User: The target is the Holliday junction branch migration complex subunit RuvA from Borreliella burgdorferi.

Target sequence: MINKIHGKVIEKKESSLVLMTTVFEFELLVSAFCLANFNLSDKVELFTYLYTRENELKLFGFLNSDEREIFKELIGVSGVGPRAALRVLSNIRYNEFKEAIDKEDIELVSKIKGIGKKMAGKMFLHLQGKLLINSELESTGLFRFKELEESIVSMGFDRKIVNSKIREAFNLAEFANLKDSEKEQFLFKEVLKRISN

Starting minibinder: NNSNLTPEERAAVDAEAESLMNQMFVLFQERDGLRAQLREVTARPGDSADDEAEADRLFQQLAVVRGKMIALFKRFKPLMHL

Computed backbone of the complex, before any changes:
């Protein structure tokens, strides 16, 4: 509905910015990082998400679209509401959060107020592979190798590169002729060879 | 890939690489089992101290498995280029 808002910061509150546009003032709930990034009178552009659930109408603001997508995925986790999601993004920069999910870094996430080990587990299980281009594996019938991708990424390799090399190896004629029991081992060896260069 | 290896040396490298690969996939199975247990714990209703402790134990075990995978990869990586 509302993708971005361009405006001037006319007020900073504890967890929100008030932006004046040409016609309207908008109050946007933002992370602590976003709040700290701007001063009064700054001209800003924020990505937005309109939350309309359970008799609540709230507008959230983000520095970029990737941060907004992480927020949207977080609120999709059972028991994670918009306040908890914003608290995550106020304690961990979104890039570091993606890495923590990929590496199952329980200590980083579970230290956040209101987020215990069980809730962190829900986040990891729901979010692994969803915050990147894993949907391409699903669309190509490669979803059965998602766990292999996760394993290689957890060793410190870039997910986009790993995904690309899995697709390359999948298209090899040698792969097509393998028994199912041999396919995962072949992909693992071939991908690591290609990304190790 | 290294043409300097004797046939006996090549066979030894290939055997070690296969052994490390098999060990790596055993670790994948252990990780998948631990993730399944974690999924069961997180699906339980409520917010009990027992569930928090079990989730913590499972994450500690996952961290151990991940460390073993990294250690095996460090041994496996050089063999991929021989």
């Amino acid at each position: 509905m509302i993708n971005k808002i361009h405006g001037k910061v006319i007020e900073k509150k504890e967890s929100s910015l008030v932006l004046m546009t040409t016609v309207f003032e908008f109050e946007l709930l933002v992370s602590a990082f976003c709040l700290a990034n701007f001063n009064l009178s700054d001209k800003v552009e924020l990505f937005t998400y309109l939350y309309t659930r359970e008799n609540e109408l709230k507008l959230f603001g983000f520095l970029n679209s990737d941060e907004r997508e992480i927020f949207k995925e977080l609120i999709g986790v059972s028991g994670v509401g918009p306040r908890a999601a914003l608290r995550v993004l106020s304690n961990i920069r979104y890039n570091e959060f993606k890495e923590a999910i990929d590496k199952e870094d329980i200590e980083l996430v579970s230290k956040i107020k209101g987020i215990g080990k069980k809730m962190a587990g829900k986040m990891f299980l729901h979010l692994q592979g969803k915050l990147l281009i894993n949907s391409e594996l699903e669309s190509t019938g490669l979803f059965r190798f998602k766990e292999l991708e996760e394993s290689i990424v957890s060793m410190g390799f870039d997910r986009k590169i790993v995904n690309s090399k899995i697709r390359e190896a999948f298209n090899l004629a040698e792969f097509a002729n393998l028994k199912d029991s041999e396919k995962e081992q072949f992909l693992f060896k071939e991908v690591l060879k290609r990304i190790s260069n | 890939n290294n043409s300097n290896l004797t046939p006996e040396e090549r066979a030894a490298v290939d055997a070690e690489a296969e052994s490390l690969m098999n060990q790596m996939f055993v670790l994948f199975q252990e990780r998948d089992g631990l993730r399944a247990q974690l999924r069961e714990v997180t699906a339980r209703p409520g917010d009990s101290a027992d569930d928090e402790a079990e989730a913590d134990r499972l994450f500690q075990q996952l961290a151990v498995v991940r460390g073993k995978m990294i250690a095996l990869f460090k041994r496996f990586k050089p063999l991929m280029h021989l």

Expert: All structures and binding effects here are computed rather than measured.

User: What does F28M/G46D do to the binder?

Expert: Binder Phe28, in helix 1, touches target Ser151 and Phe188, while the loop's Gly46 backbone hydrogen-bonds to target Lys118. Predicted affinity holds level, so the starting design stays. Met28 meets target Leu148, Glu184 and Phe188, and Asp46 keeps the backbone bond, suggesting an even trade.

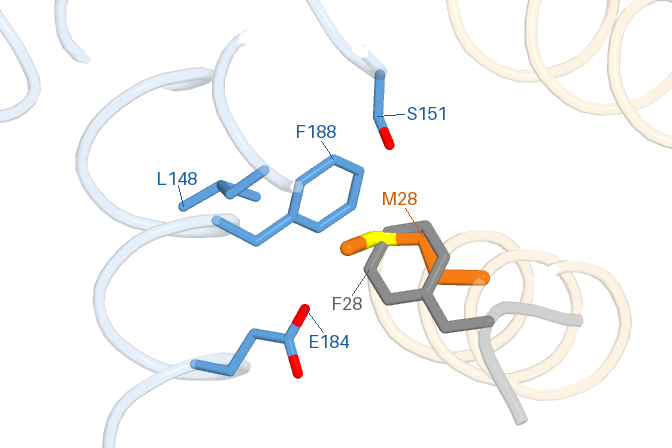
F28M beside target Leu148, Ser151, Glu184 and Phe188, with the old side chain gray, the new one orange and target residues blue. These views use one predicted model apiece and draw its polar contacts as dashes; the discussion ignores those that don't recur across predictions.

User: And R31A/T42D/E52T?

Expert: Binder Arg31 hydrogen-bonds to target Ser151, Thr42 touches target Lys118, Gly121 and Lys122, and Glu52, in helix 2, meets target Gly116 and Lys117. Predicted affinity rises sharply, making this the best design so far. The binder shifts: Ala31 only grazes Ser151, Asp42 meets target Leu125, and Thr52 rests against Lys118. The new placement may help, but no single mutation can take the credit.

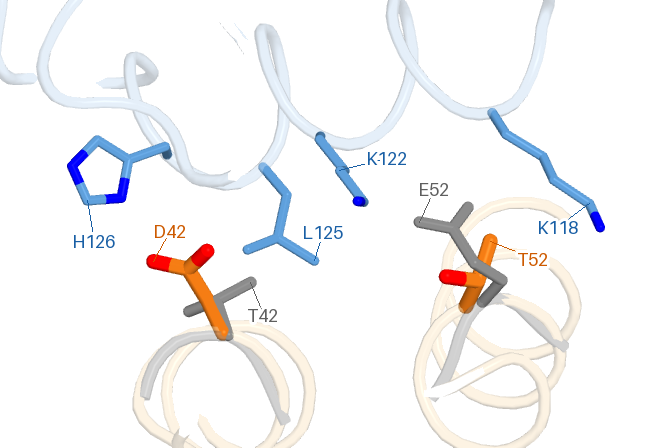
T42D/E52T near target Lys118, Lys122, Leu125 and His126, with the old binder overlaid on the new pose.

User: How does A31S/T52Q/F76W compare?

Expert: Binder Ala31 and Thr52 sit as just described, and Phe76, in helix 2, touches target Leu192 and Lys193. Computed binding hardly moves, so nothing is kept. Ser31 hydrogen-bonds to target Ser151, Gln52 adds target Lys122, and Trp76 adds target Ser196. Losses elsewhere may offset these gains.

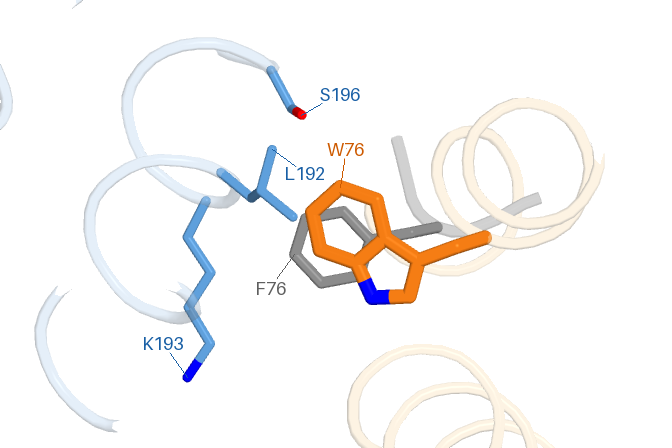
F76W with target Leu192, Lys193 and Ser196.

User: What about F25H/R35S/L38I?

Expert: In binder helix 1, Phe25 lies against target Glu184, Gln185 and Phe188, Arg35 forms a salt bridge with target Glu104, and Leu38 touches target Leu125. This candidate comes out far behind in the prediction. In a shifted pose, His25 and Ser35 hydrogen-bond to target Glu184 and Glu147, respectively, while Ile38 has no stable partner. Those bonds probably cannot replace the salt bridge and hydrophobic contact.

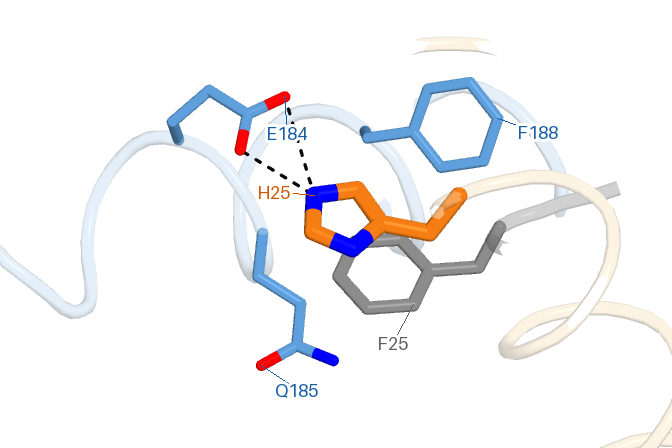
F25H with target Glu184, Gln185 and Phe188.

User: And M24V alone?

Expert: Binder Met24, in helix 1, touches target Phe188 and Leu192. Predicted affinity falls steeply, so methionine stays. Val24 has the same partners, but its short, branched side chain probably fills the space less well and suits a helix less.

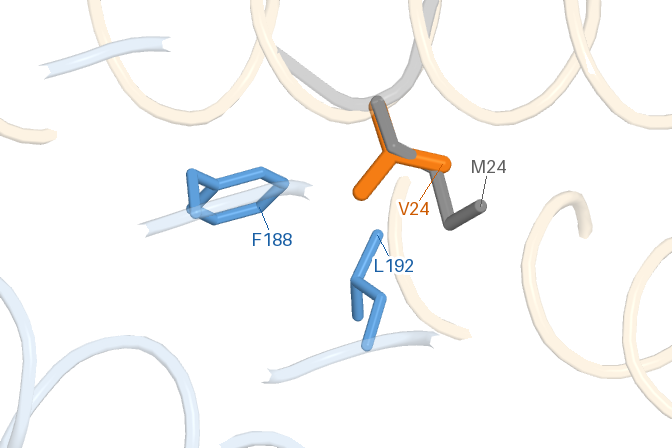
M24V with target Phe188 and Leu192.

User: What does F28M do by itself?

Expert: Binder Phe28 now touches target Glu147, Leu148, Ser151, Glu184 and Phe188. Predicted affinity increases slightly, and the mutation is carried forward. Met28 retains all those partners except Glu147, and its flexibility may allow an easier fit.

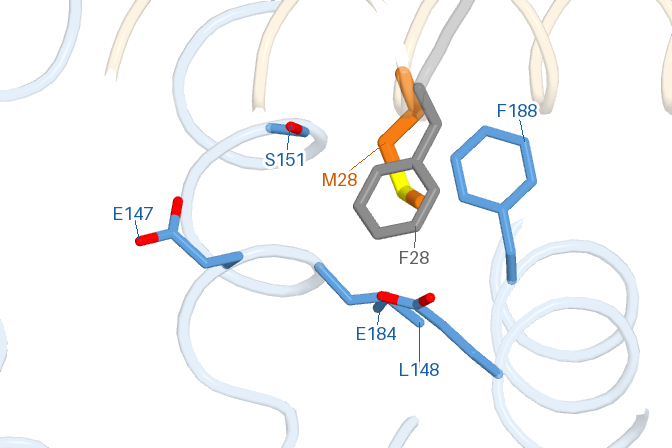
F28M among target Glu147, Leu148, Ser151, Glu184 and Phe188.

User: How about R39H?

Expert: Binder Arg39, in helix 1, forms a salt bridge with target Glu147. Computed binding is essentially unchanged, so arginine stays. His39 leans on target Leu125 instead, perhaps compensating for the lost charge pair.

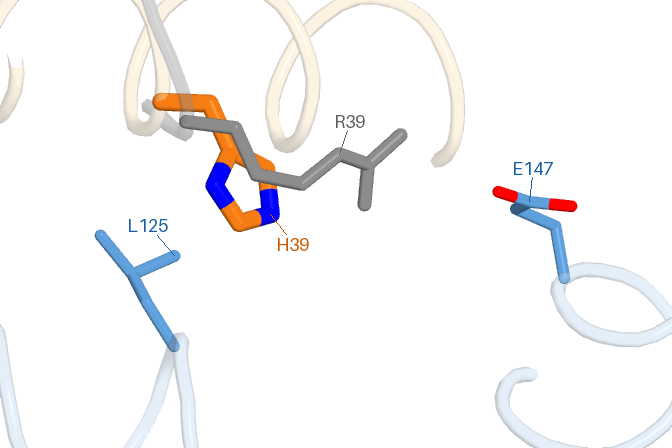
R39H with target Leu125 and Glu147.

User: And M28F/D42T/K77D?

Expert: Binder Met28 lies by target Leu148 and Phe188, Asp42 meets target Leu125 and His126, and Lys77, in helix 2, touches target Ser196. The candidate ties in the prediction and is set aside. Phe28 regains target Glu147, Thr42 trades His126 for target Lys122, and Asp77 hydrogen-bonds to target Ser196 and Asn197. Binder Arg39 loses its salt bridge, so the changes may cancel.

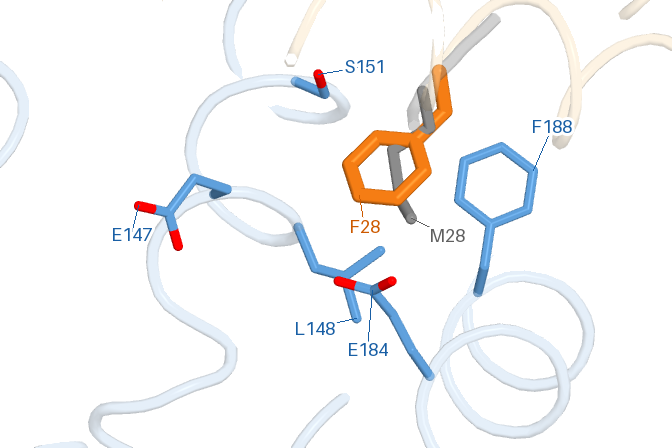
M28F among target Glu147, Leu148, Ser151, Glu184 and Phe188.

User: What happens with T52E?

Expert: Binder Thr52 rests against target Lys118. Predicted affinity stays about level, and threonine remains. Glu52 hydrogen-bonds to the backbone of target Lys117 and Lys118. This reversal suggests that E52T alone does not explain the earlier large gain.

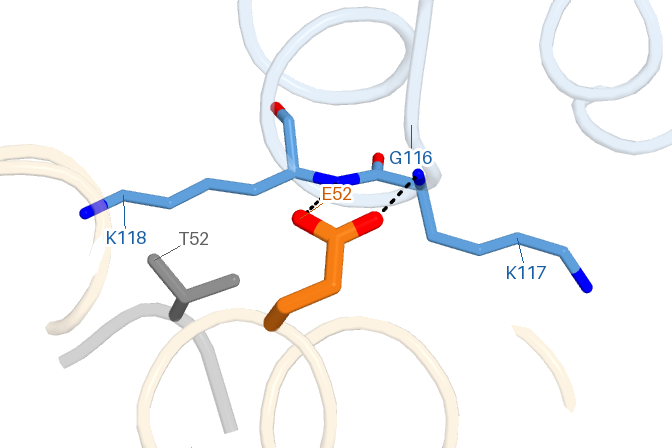
T52E with target Gly116, Lys117 and Lys118.

User: What about M28E/M69V/I70L?

Expert: Binder Met28 touches target Leu148, Ser151, Glu184 and Phe188. In helix 2, Met69 and Ile70 touch target Met155, with Met69 also reaching Phe188. Computed binding goes down sharply, and all three mutations are dropped. The binder shifts, Glu28 sits near the like-charged Glu184, Val69 loses Phe188, and Leu70 scarcely reaches Met155. Repulsion and thinner hydrophobic packing may both contribute.

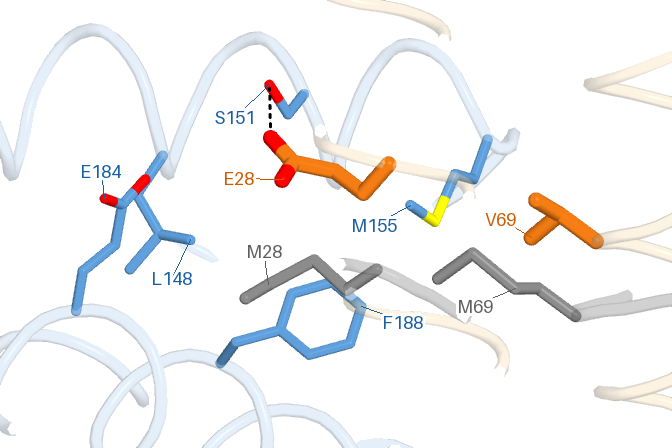
M28E/M69V with target Leu148, Ser151, Met155, Glu184 and Phe188.

User: And I70M?

Expert: Binder Ile70 touches target Met155. The mutation is computed to be about neutral and is not kept. Met70 meets target Phe157 instead, apparently exchanging one hydrophobic contact for another.

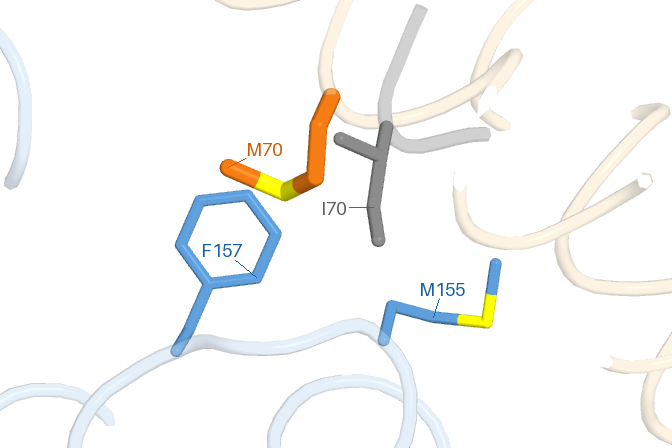
I70M with target Met155 and Phe157.

User: How does D47S/F59L fare?

Expert: Asp47, in the binder's loop, forms a salt bridge with target Lys122. Phe59, in helix 2, covers target Ile106, Gly121, Phe124 and Leu125. Predicted affinity decreases slightly, so neither mutation is kept. Ser47 only brushes target Lys118, and Leu59 retains just Ile106 and Gly121. Either the lost bridge or the smaller side chain could be responsible.

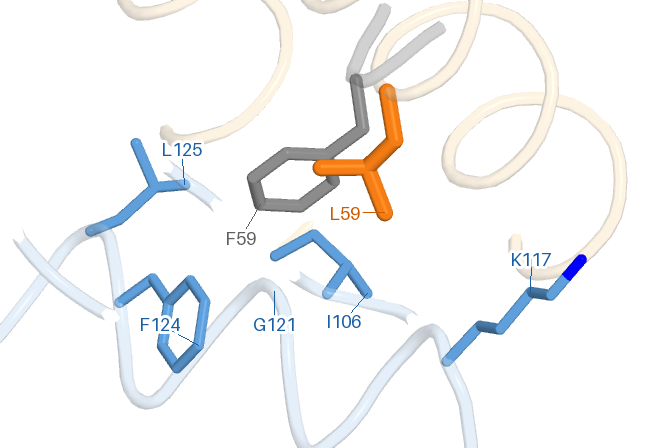
F59L with target Ile106, Gly121, Phe124 and Leu125.

User: What about M21D/K77Q?

Expert: Binder Met21, in helix 1, lies against target Lys189, Leu192 and Lys193, and Lys77 touches target Ser196. The pair is computed to be strongly unfavorable and is discarded. The binder's placement is too uncertain to read contacts from. Aspartate may be too short and polar to replace methionine, though its effect is not isolated.

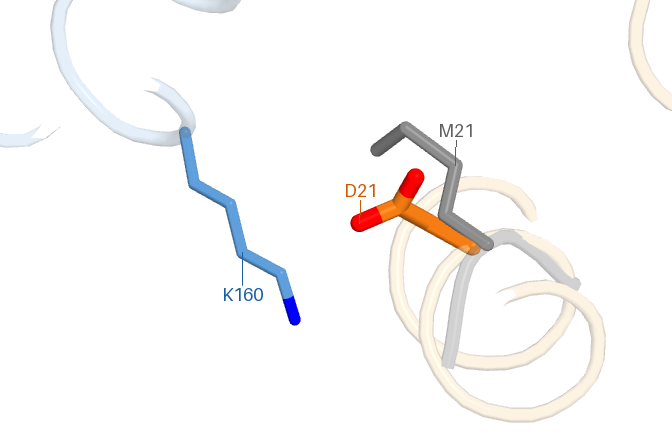
M21D with target Lys160, the old binder overlaid on the new pose.

User: And M21I/F25E/L62K?

Expert: Binder Met21 and Phe25 line the target helix bearing Glu184, Phe188 and Leu192, while Leu62, in helix 2, touches target Glu104. This candidate comes out far behind the best design so far in the prediction. No reliable placement emerges, so contacts cannot explain the result, though putting charges at two hydrophobic positions is a plausible cause.

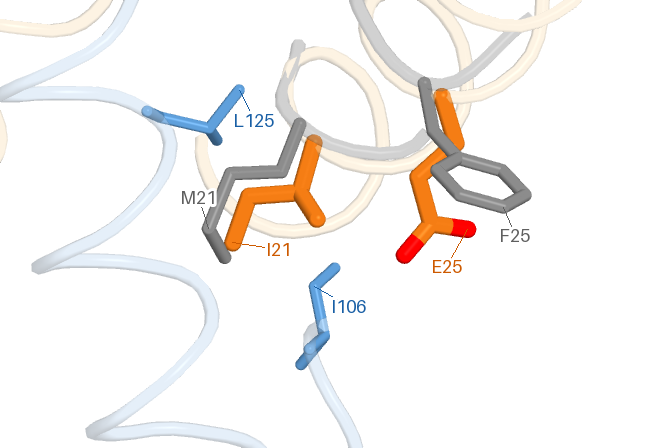
M21I/F25E with target Ile106 and Leu125, the old binder overlaid on the new pose.

User: What does D42V/G46D/F59L do?

Expert: Binder Asp42 touches target Leu125 and hydrogen-bonds to His126, Gly46 has no consistent partner, and Phe59 covers the patch around target Ile106. Computed binding goes down, so the candidate is dropped. Val42 meets target Gly121 and Lys122, Asp46's backbone bonds to target Lys118, and Leu59 keeps only target Ile106 and Phe124. Both candidates containing F59L lose ground, hinting that the ring matters, but neither isolates it.

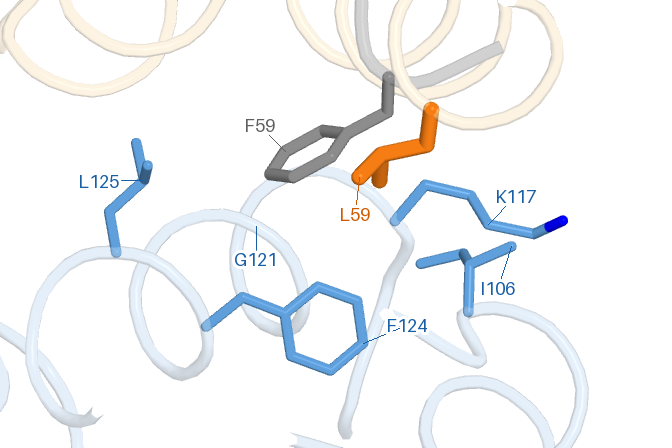
F59L near target Ile106, Lys117, Gly121, Phe124 and Leu125.

User: How about A31R/D32K?

Expert: In binder helix 1, Ala31 grazes target Ser151, and Asp32 sits near the like-charged target Glu147 and Glu184. Predicted affinity rises, and both mutations are kept. Arg31 forms salt bridges with target Glu104 and Glu147 and hydrogen-bonds to Ser151, while Lys32 pairs with Glu184. Turning repulsion into attraction probably helps, though each mutation's share is unknown.

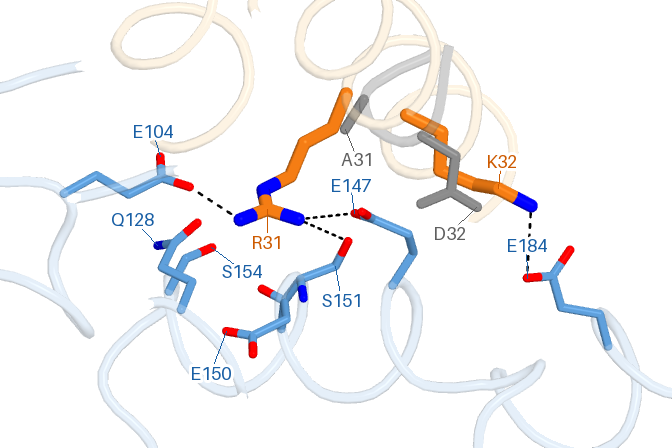
A31R/D32K with target Glu104, Glu147, Ser151 and Glu184.

User: Which design is best overall?

Expert: That last candidate, carrying F28M/D32K/T42D/E52T with Arg31 restored, comes out far ahead of the start in the prediction, and its interface is modelled with confidence.

Final sequence: NNSNLTPEERAAVDAEAESLMNQMFVLMQERKGLRAQLREVDARPGDSADDTAEADRLFQQLAVVRGKMIALFKRFKPLMHL

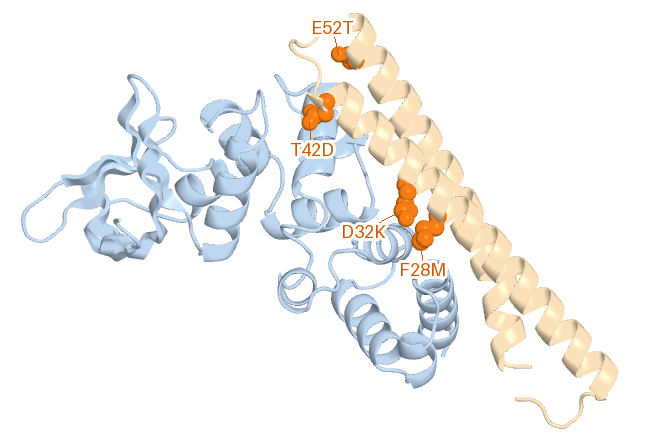
The final complex, with the target pale blue, the binder pale orange and side chains that differ from the start as orange spheres.

User: What does this target want from a binder?

Expert: The predictions favor hydrophobic side chains at binder positions 21, 24, 25 and 28, against the target surface around Phe188 and Leu192. The clearest evidence is for methionine over valine at 24, while methionine has only a slight edge over phenylalanine at 28. Binder Met69, Ile70, Phe73 and Phe76 extend this face, which also covers target Met155 and Phe157. Binder Phe59 appears to suit a separate patch at target Ile106.

They also favor positive charge at binder positions 31, 32 and probably 35, facing target Glu104, Glu147 and Glu184. Binder Asp47, Asp51 and Asp56 complement target Lys117, Lys118 and Lys122, though their contributions are not isolated. Binder positions 39, 52 and 70 tolerate the single mutations tried.

Judging mostly from combined mutations, the things to avoid are shortening the central hydrophobic side chains or making them polar, placing acids beside the target's glutamates, and giving up packing or salt bridges for extra hydrogen bonds.